# Substitutions in a nanobody against small nuclear ribonucleoprotein G

The target is small nuclear ribonucleoprotein G.

Target sequence: MSKAHPPELKKFMDKKLSLKLNGGRHVQGILRGFDPFMNLVIDECVEVAHGGQQNNIGMVVIRGNSIIMLEALERV

Starting nanobody, numbered sequentially along the chain: EVQLVESGGGVVQPGRSLRLSCAASGFTISDYQMHWVRQAPGKGLEWIGNIFPGGGTNYNPSLKSLVTISRDDSTNTLYLQMNSLRAEDTAIYYCARLAERDGDGDLVGDDSWGKGTLVTVSS

Modelled complex:
Amino acid sequence: MSKAHPPELKKFMDKKLSLKLNGGRHVQGILRGFDPFMNLVIDECVEVAHGGQQNNIGMVVIRGNSIIMLEALERV
Amino acid sequence: EVQLVESGGGVVQPGRSLRLSCAASGFTISDYQMHWVRQAPGKGLEWIGNIFPGGGTNYNPSLKSLVTISRDDSTNTLYLQMNSLRAEDTAIYYCARLAERDGDGDLVGDDSWGKGTLVTVSS
């Protein structure tokens, strides 16, 4: 699990992120909020399937213990 | 049936404070992460903040000094306190229970949104 320290998450506020989650899932979206346990509020969330299919989810909570990897898609 | 009903909106003068309420039914509000979101005329949704089951809160950094989210578990009601209101705070304000990606990566629950309450900040 790739974990970011809470101060590092502040730099990612309102930035587009790519998240690899448990269960082989990949989502992208805009970070709107977080807590010390890396639970995230992601806006404009899109799930990206391996076949290239994209599913729009909207605004969603990502539980911190589901996150394998977190990567900013924008310069912070 | 899950329902969320916002109230407390109206016309207020700049510089004043306003508290919005969100009455929840069909579920226990303290078991879920609850959110406030607003939409100004002609704009997209803007997330204001949330409150966790344990009572911790997070806020949009641009709004952090102006808003406070709280909850009354005995009445199953969510609150948004807004201070020092400005014209740009004119918006429809929604409360929401959002779907979640749980620890196994599964999408759990459905989005539940209220109909919104209009706040107009005007002289």

All structures and binding effects described here are computed predictions, and none is an experimental measurement.

## 1. Q33F

Q33, in the binder's CDR1, rests against target V61. Applied to this binder, Q33F is predicted to be neutral for binding. The ring keeps V61 and reaches target D35, N39 and V41, while binder F52 gains target P36. However, binder W47 loses target V41 and binder R101 loses target L21, so gains and losses may cancel. The starting design remains the parent sequence.

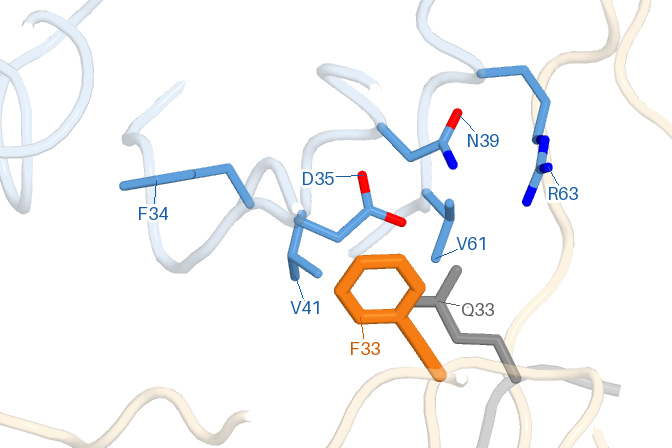
Q33F near target D35, N39, V41 and V61, with the old side chain gray, the new one orange and target residues blue. The close-ups each come from a single predicted structure, whose polar contacts are dashed; a bond that most other predictions lack is treated as absent in the text.

## 2. G105F

G105, in the binder's CDR3, hydrogen-bonds through its backbone to target R25 and S66. With G105F, modelled target engagement is comparable to that of the parent sequence, which stays. The pose shifts, the ring meets target R25, I57, V60 and I62, and binder D102 and D104 form salt bridges with R25. The likely price is that binder residues 98 to 100 lose contacts with target M59 and V61, including a backbone hydrogen bond.

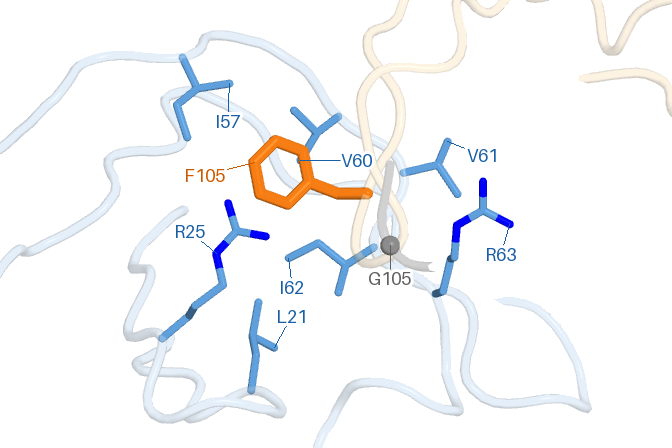
G105F near target R25, I57, V60 and I62, with the old binder laid onto the new pose.

## 3. A99R

Binder A99, in CDR3, shares a backbone-to-backbone hydrogen bond with target V61. The computed verdict on A99R is that it stabilizes binding. Arginine preserves that pairing and adds a hydrogen bond to the backbone of target I57, so its longer reach may be useful here. This mutant becomes the parent sequence.

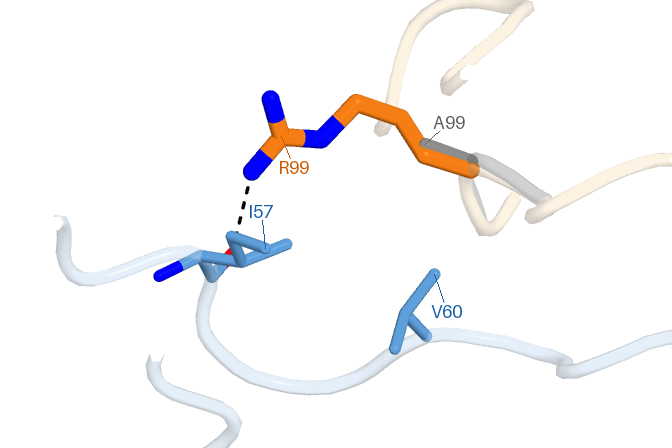
A99R beside target I57 and V60.

## 4. R99L

Binder R99 now bonds to the backbones of target I57 and V61. The bottom line on R99L is that predicted binding is unaffected. Leucine keeps the V61 pairing but gives up the bond to I57, which suggests that this bond alone does not explain arginine's advantage over alanine. A larger side chain may be enough. R99 is retained.

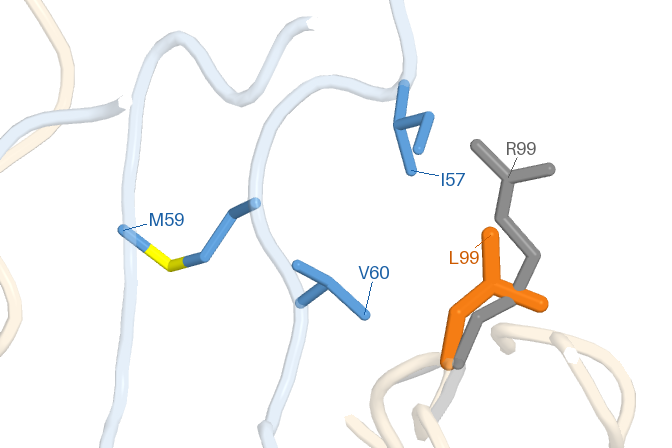
R99L beside target I57, M59 and V60.

## 5. G103T

The backbone of binder G103, in CDR3, hydrogen-bonds to target N22. In the model, G103T appears inconsequential for binding. Threonine keeps the bond and also touches target N65. There seems to be room for a small polar side chain but little reward for it, and glycine stays.

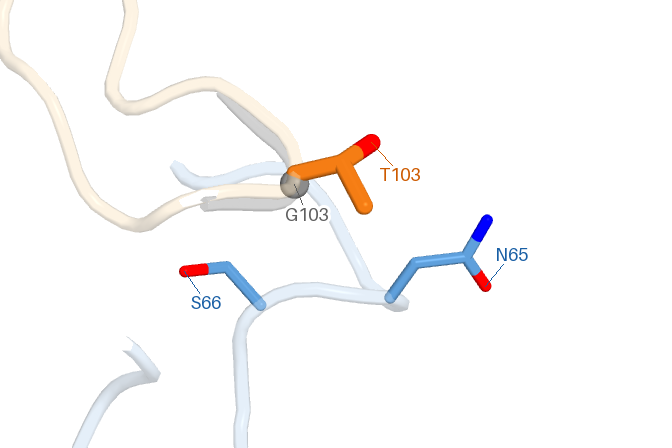
G103T next to target N65 and S66.

## 6. E100I

Binder E100, in CDR3, lies against target V61. Here E100I is predicted to be beneficial for binding. Isoleucine contacts both V61 and target R63, and binder P61, in the framework, gains contact with target M13. A branched hydrocarbon probably covers valine and the aliphatic stem of arginine better than glutamate does, and may favor an extended backbone. E100I joins A99R in the parent sequence.

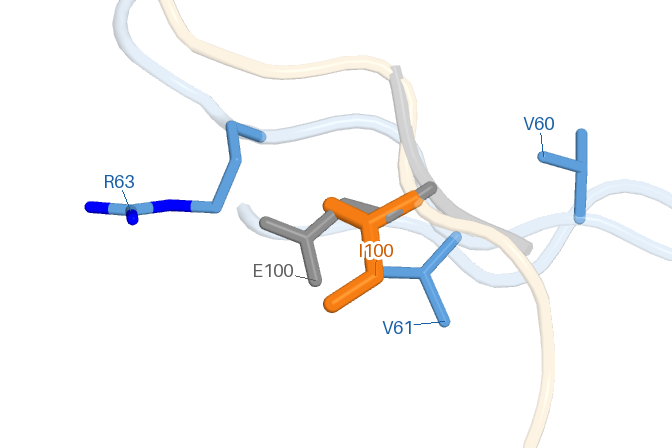
E100I with target V60, V61 and R63.

## 7. G103I

Binder G103 still engages target N22 through its backbone. G103I reduces modelled engagement relative to the parent sequence and is set aside. Isoleucine keeps the N22 bond and touches target N65, and binder R99 gains packing against target I57, but binder G105 loses its bond to target S66. The bulkier residue may distort this part of the loop.

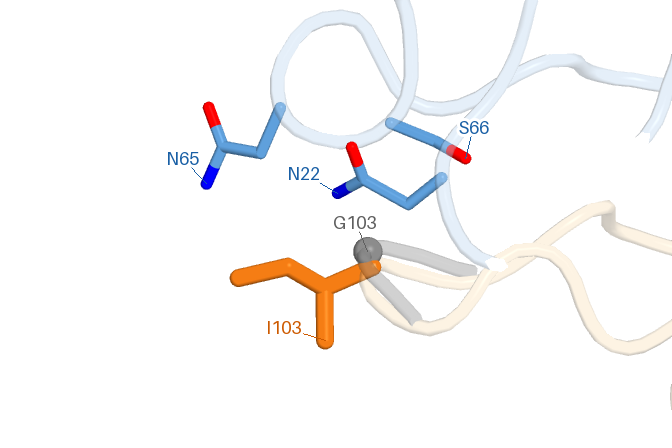
G103I near target N22, N65 and S66.

## 8. G103Y

G103Y puts an aromatic ring on the same binder position, whose backbone bonds to target N22. The substitution is computed to destabilize binding and is not kept. The N22 bond survives and tyrosine touches target N65, so the contacts do not explain the loss. Together with isoleucine, it suggests that the loop accommodates large side chains poorly here.

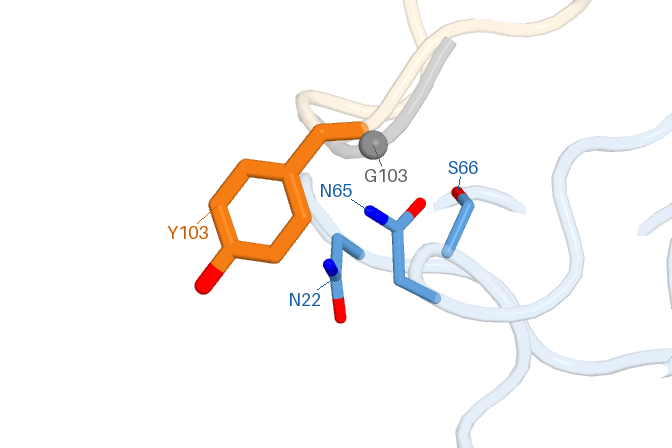
G103Y near target N22, N65 and S66.

## 9. R101G

Binder R101, in CDR3, lies against target L21 and I62, forms a salt bridge with target E47 and sits near the like-charged target R25. Its backbone pairs with target V61 and R63. For R101G, the prediction comes down to far poorer binding. The mutant cannot be placed reliably on the target, so its contacts are unknown. Glycine probably both removes packing and loosens the paired backbone. The parent sequence stands.

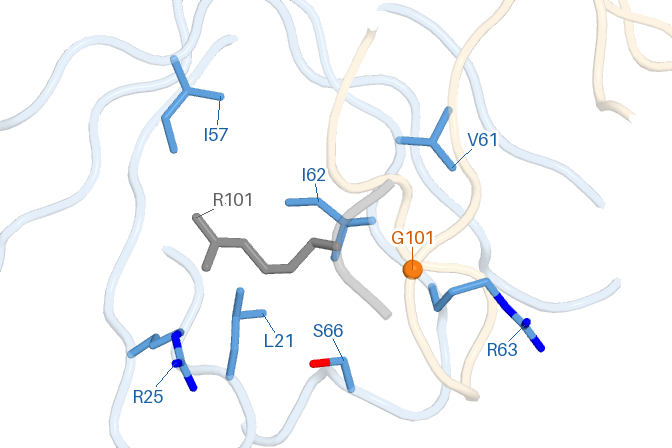
R101G laid onto the earlier design's pose, near target L21, R25, V61, I62 and R63.

## 10. R101I

R101I instead puts a branched hydrocarbon where the binder's arginine meets target L21, I62 and E47. In the model, it appears beneficial to binding. Isoleucine keeps the backbone pairing and nestles against target L21, R25 and I62. The E47 salt bridge goes, as do the links from binder D106 to target R25 and binder G105 to target S66. Nonpolar packing without charge repulsion seems to outweigh these losses, and I101 is carried forward.

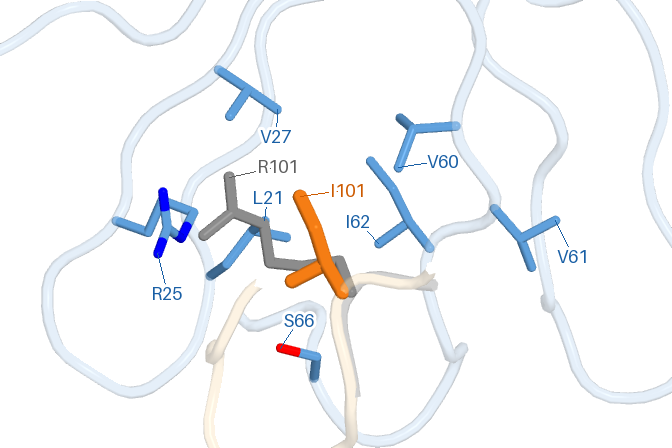
R101I among target L21, R25, V27 and I62.

## 11. L98G

Binder L98, early in CDR3, presses against target M59 and V61. L98G is predicted to be highly detrimental to binding. Glycine only grazes M59, and the surrounding contacts rearrange: binder V37, L45 and W113 lose the methionine, while binder H35 and W47 pick it up. Leucine probably completes a hydrophobic pocket that holds M59 against the framework, and it stays.

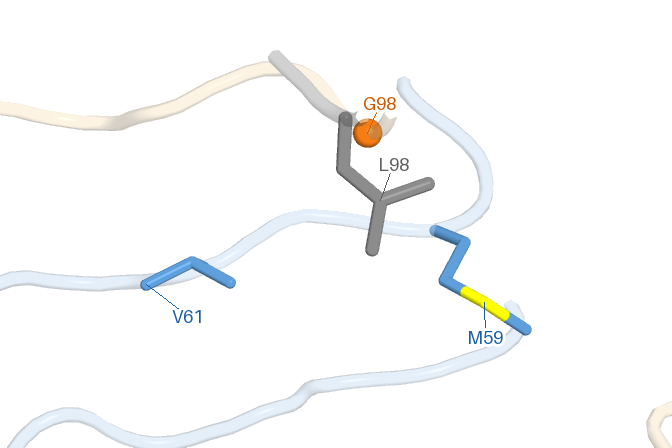
L98G facing target M59 and V61.

## 12. L98I

L98I changes the branching of the binder side chain that touches target M59 and V61. Computed engagement is on a par with the parent sequence. Isoleucine keeps M59 and trades V61 for target V60, which binder I101 now also reaches. Set beside glycine, this suggests that hydrophobic bulk matters more than exact shape. L98 is retained.

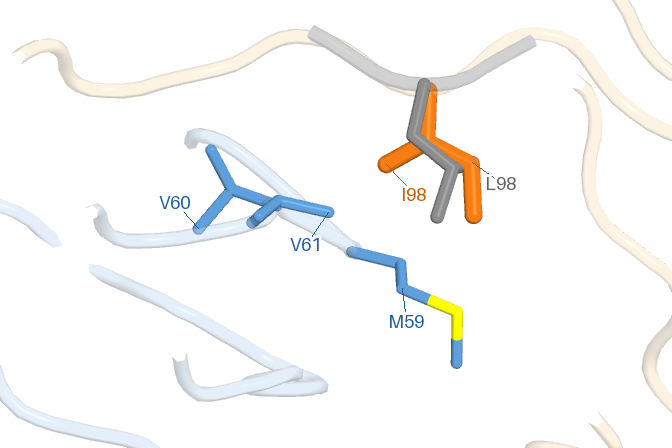
L98I facing target M59, V60 and V61.

## 13. D102I

Binder D102, in CDR3, hydrogen-bonds through its backbone to target S66. The predicted verdict on D102I is neutral for binding. The backbone now bonds to target R25, and the side chain meets target R63. Binder R99 and I101 both gain target V60, but the former loses its bond to target I57 and the latter its packing with target L21 and R25. The exchange appears roughly even, and D102 stays.

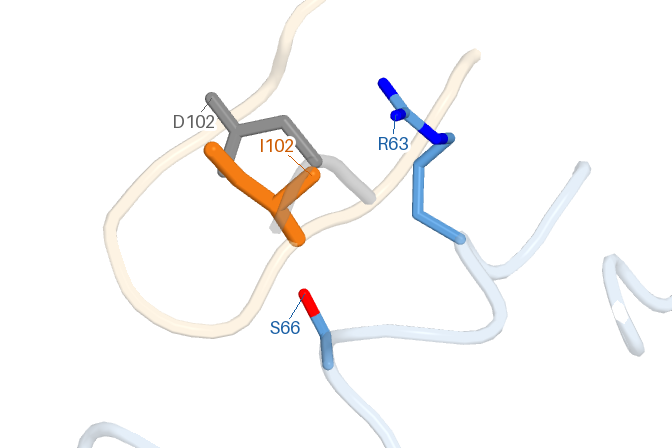
D102I beside target R63 and S66.

## 14. L107E

Binder L107, in CDR3, leans on target I57. The upshot of L107E is poorer predicted binding. Glutamate leaves I57 and forms a salt bridge with target R25, but it also approaches the negative target E47, and binder I101 loses contact with R25. The new ion pair probably cannot repay the repulsion and lost packing. The parent sequence keeps leucine.

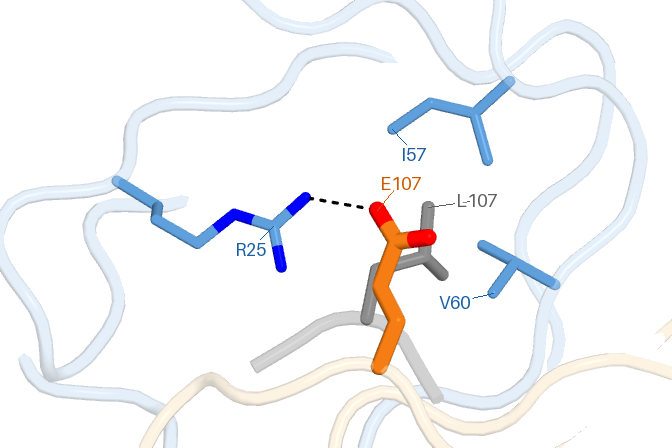
L107E near target R25, I57 and V60.

## 15. N58Y

In the parent sequence, N58 of CDR2 touches target D35. N58Y appears favorable for binding in the model. Tyrosine keeps D35 and extends to target P36. Aromatic rings often sit well against proline, which plausibly accounts for the gain. This mutant becomes the parent sequence.

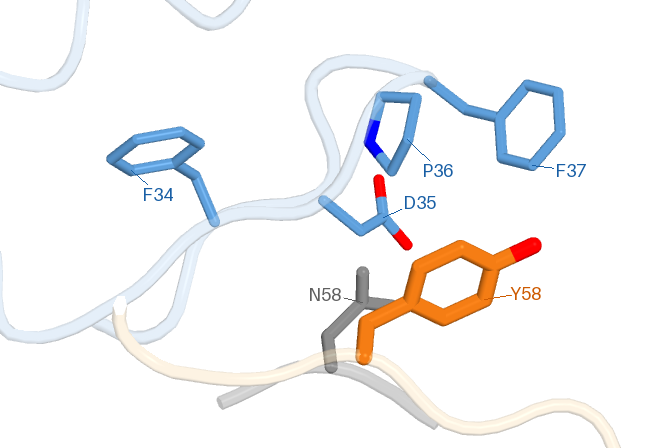
N58Y alongside target F34, D35, P36 and F37.

## 16. G103S

G103S adds a small polar side chain where the binder's backbone bonds to target N22. It is predicted to be neutral for binding. Serine preserves the bond and adds no contact. Like threonine, it seems modest enough to fit where isoleucine and tyrosine carry a cost, although the parent sequences differ among these comparisons. Glycine remains.

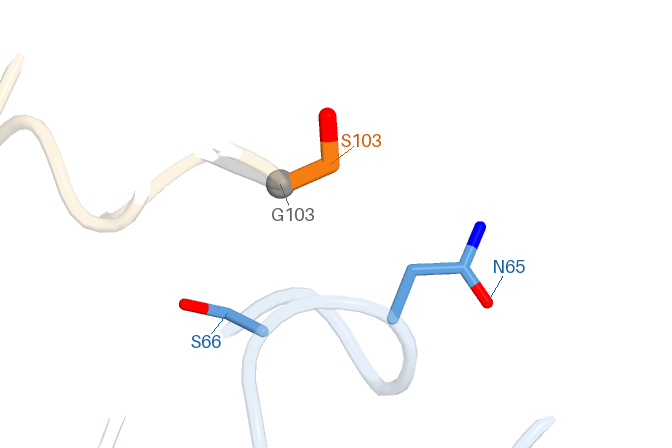
G103S next to target N65 and S66.

## 17. I101R

Binder I101 contacts target L21, R25 and I62, and I101R restores the starting residue. Modelled engagement falls far below that of the parent sequence. Arginine keeps I62 and the backbone pairing and regains the salt bridge with target E47, but it loses packing with L21 and R25 and brings positive charge near R25. This supports the inference that the site prefers a hydrophobic side chain. I101 stays.

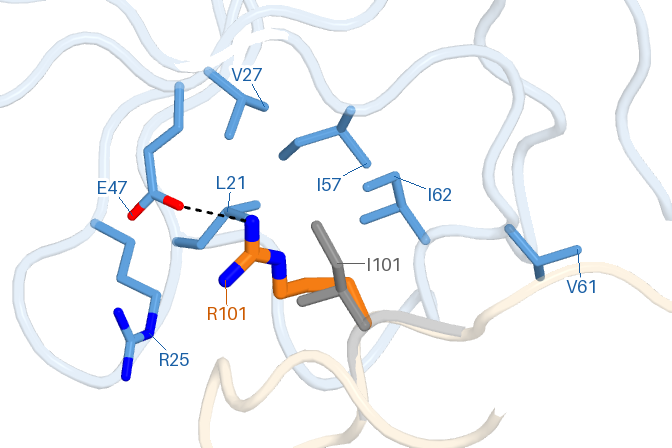
I101R among target L21, R25, E47 and I62.

## 18. I101Q

I101Q places a neutral polar side chain where the binder's isoleucine meets target L21, R25 and I62. It is computed to be strongly destabilizing for binding and is not kept. Glutamine retains L21, I62 and the backbone pairing but loses R25. Binder D106 regains its salt bridge with R25, while binder D102 loses its bond to target S66. Avoiding positive charge is apparently not enough, perhaps because an amide is costly to bury against nonpolar residues.

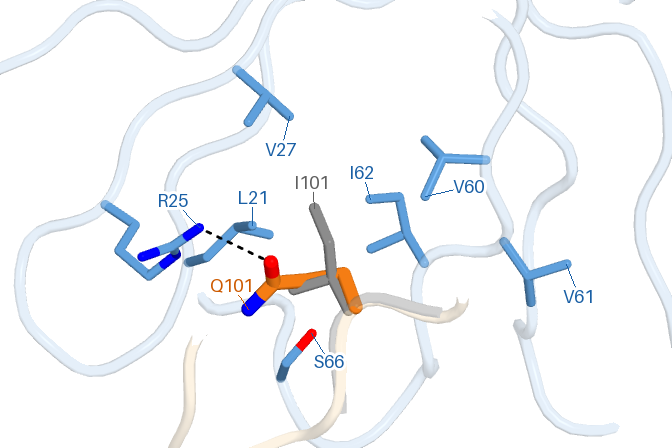
I101Q among target L21, R25, V27 and I62.

## The best design and what the target favors

The best design carries N58Y, A99R, E100I and R101I. It is predicted to bind far better than the starting nanobody, and its interface is modelled with confidence.

Best sequence: EVQLVESGGGVVQPGRSLRLSCAASGFTISDYQMHWVRQAPGKGLEWIGNIFPGGGTYYNPSLKSLVTISRDDSTNTLYLQMNSLRAEDTAIYYCARLRIIDGDGDLVGDDSWGKGTLVTVSS

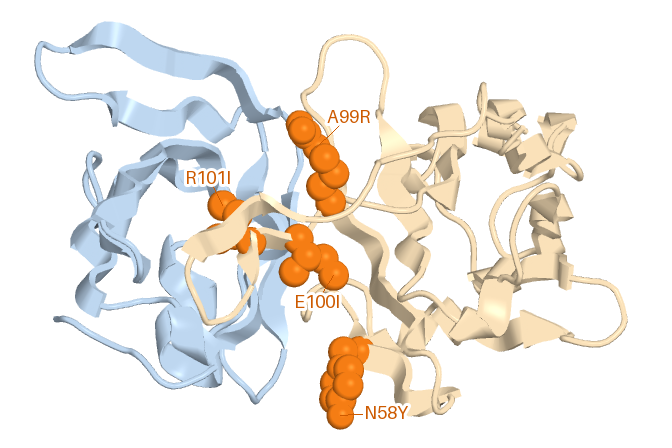
The whole final complex, with the target pale blue, the binder pale orange and side chains that differ from the start as orange spheres.

The predictions favor a CDR3 whose backbone, at positions 99 and 101, pairs with target V61 and R63, supported by hydrophobic side chains. Binder position 101 does best with isoleucine, against target L21, R25 and I62. Position 98 needs bulk such as leucine or isoleucine to hold target M59, helped by binder framework residues V37, L45 and W113. Position 100 favors isoleucine over glutamate, and position 99 accepts arginine or leucine. Outside CDR3, tyrosine at binder position 58 suits target D35 and P36.

The predictions argue against glycine at binder position 98, against glycine, glutamine or arginine at 101, and against trading L107 for glutamate. Position 103 is best kept small. An added contact or salt bridge does not by itself improve predicted binding, so weigh each against the packing and backbone bonds it displaces.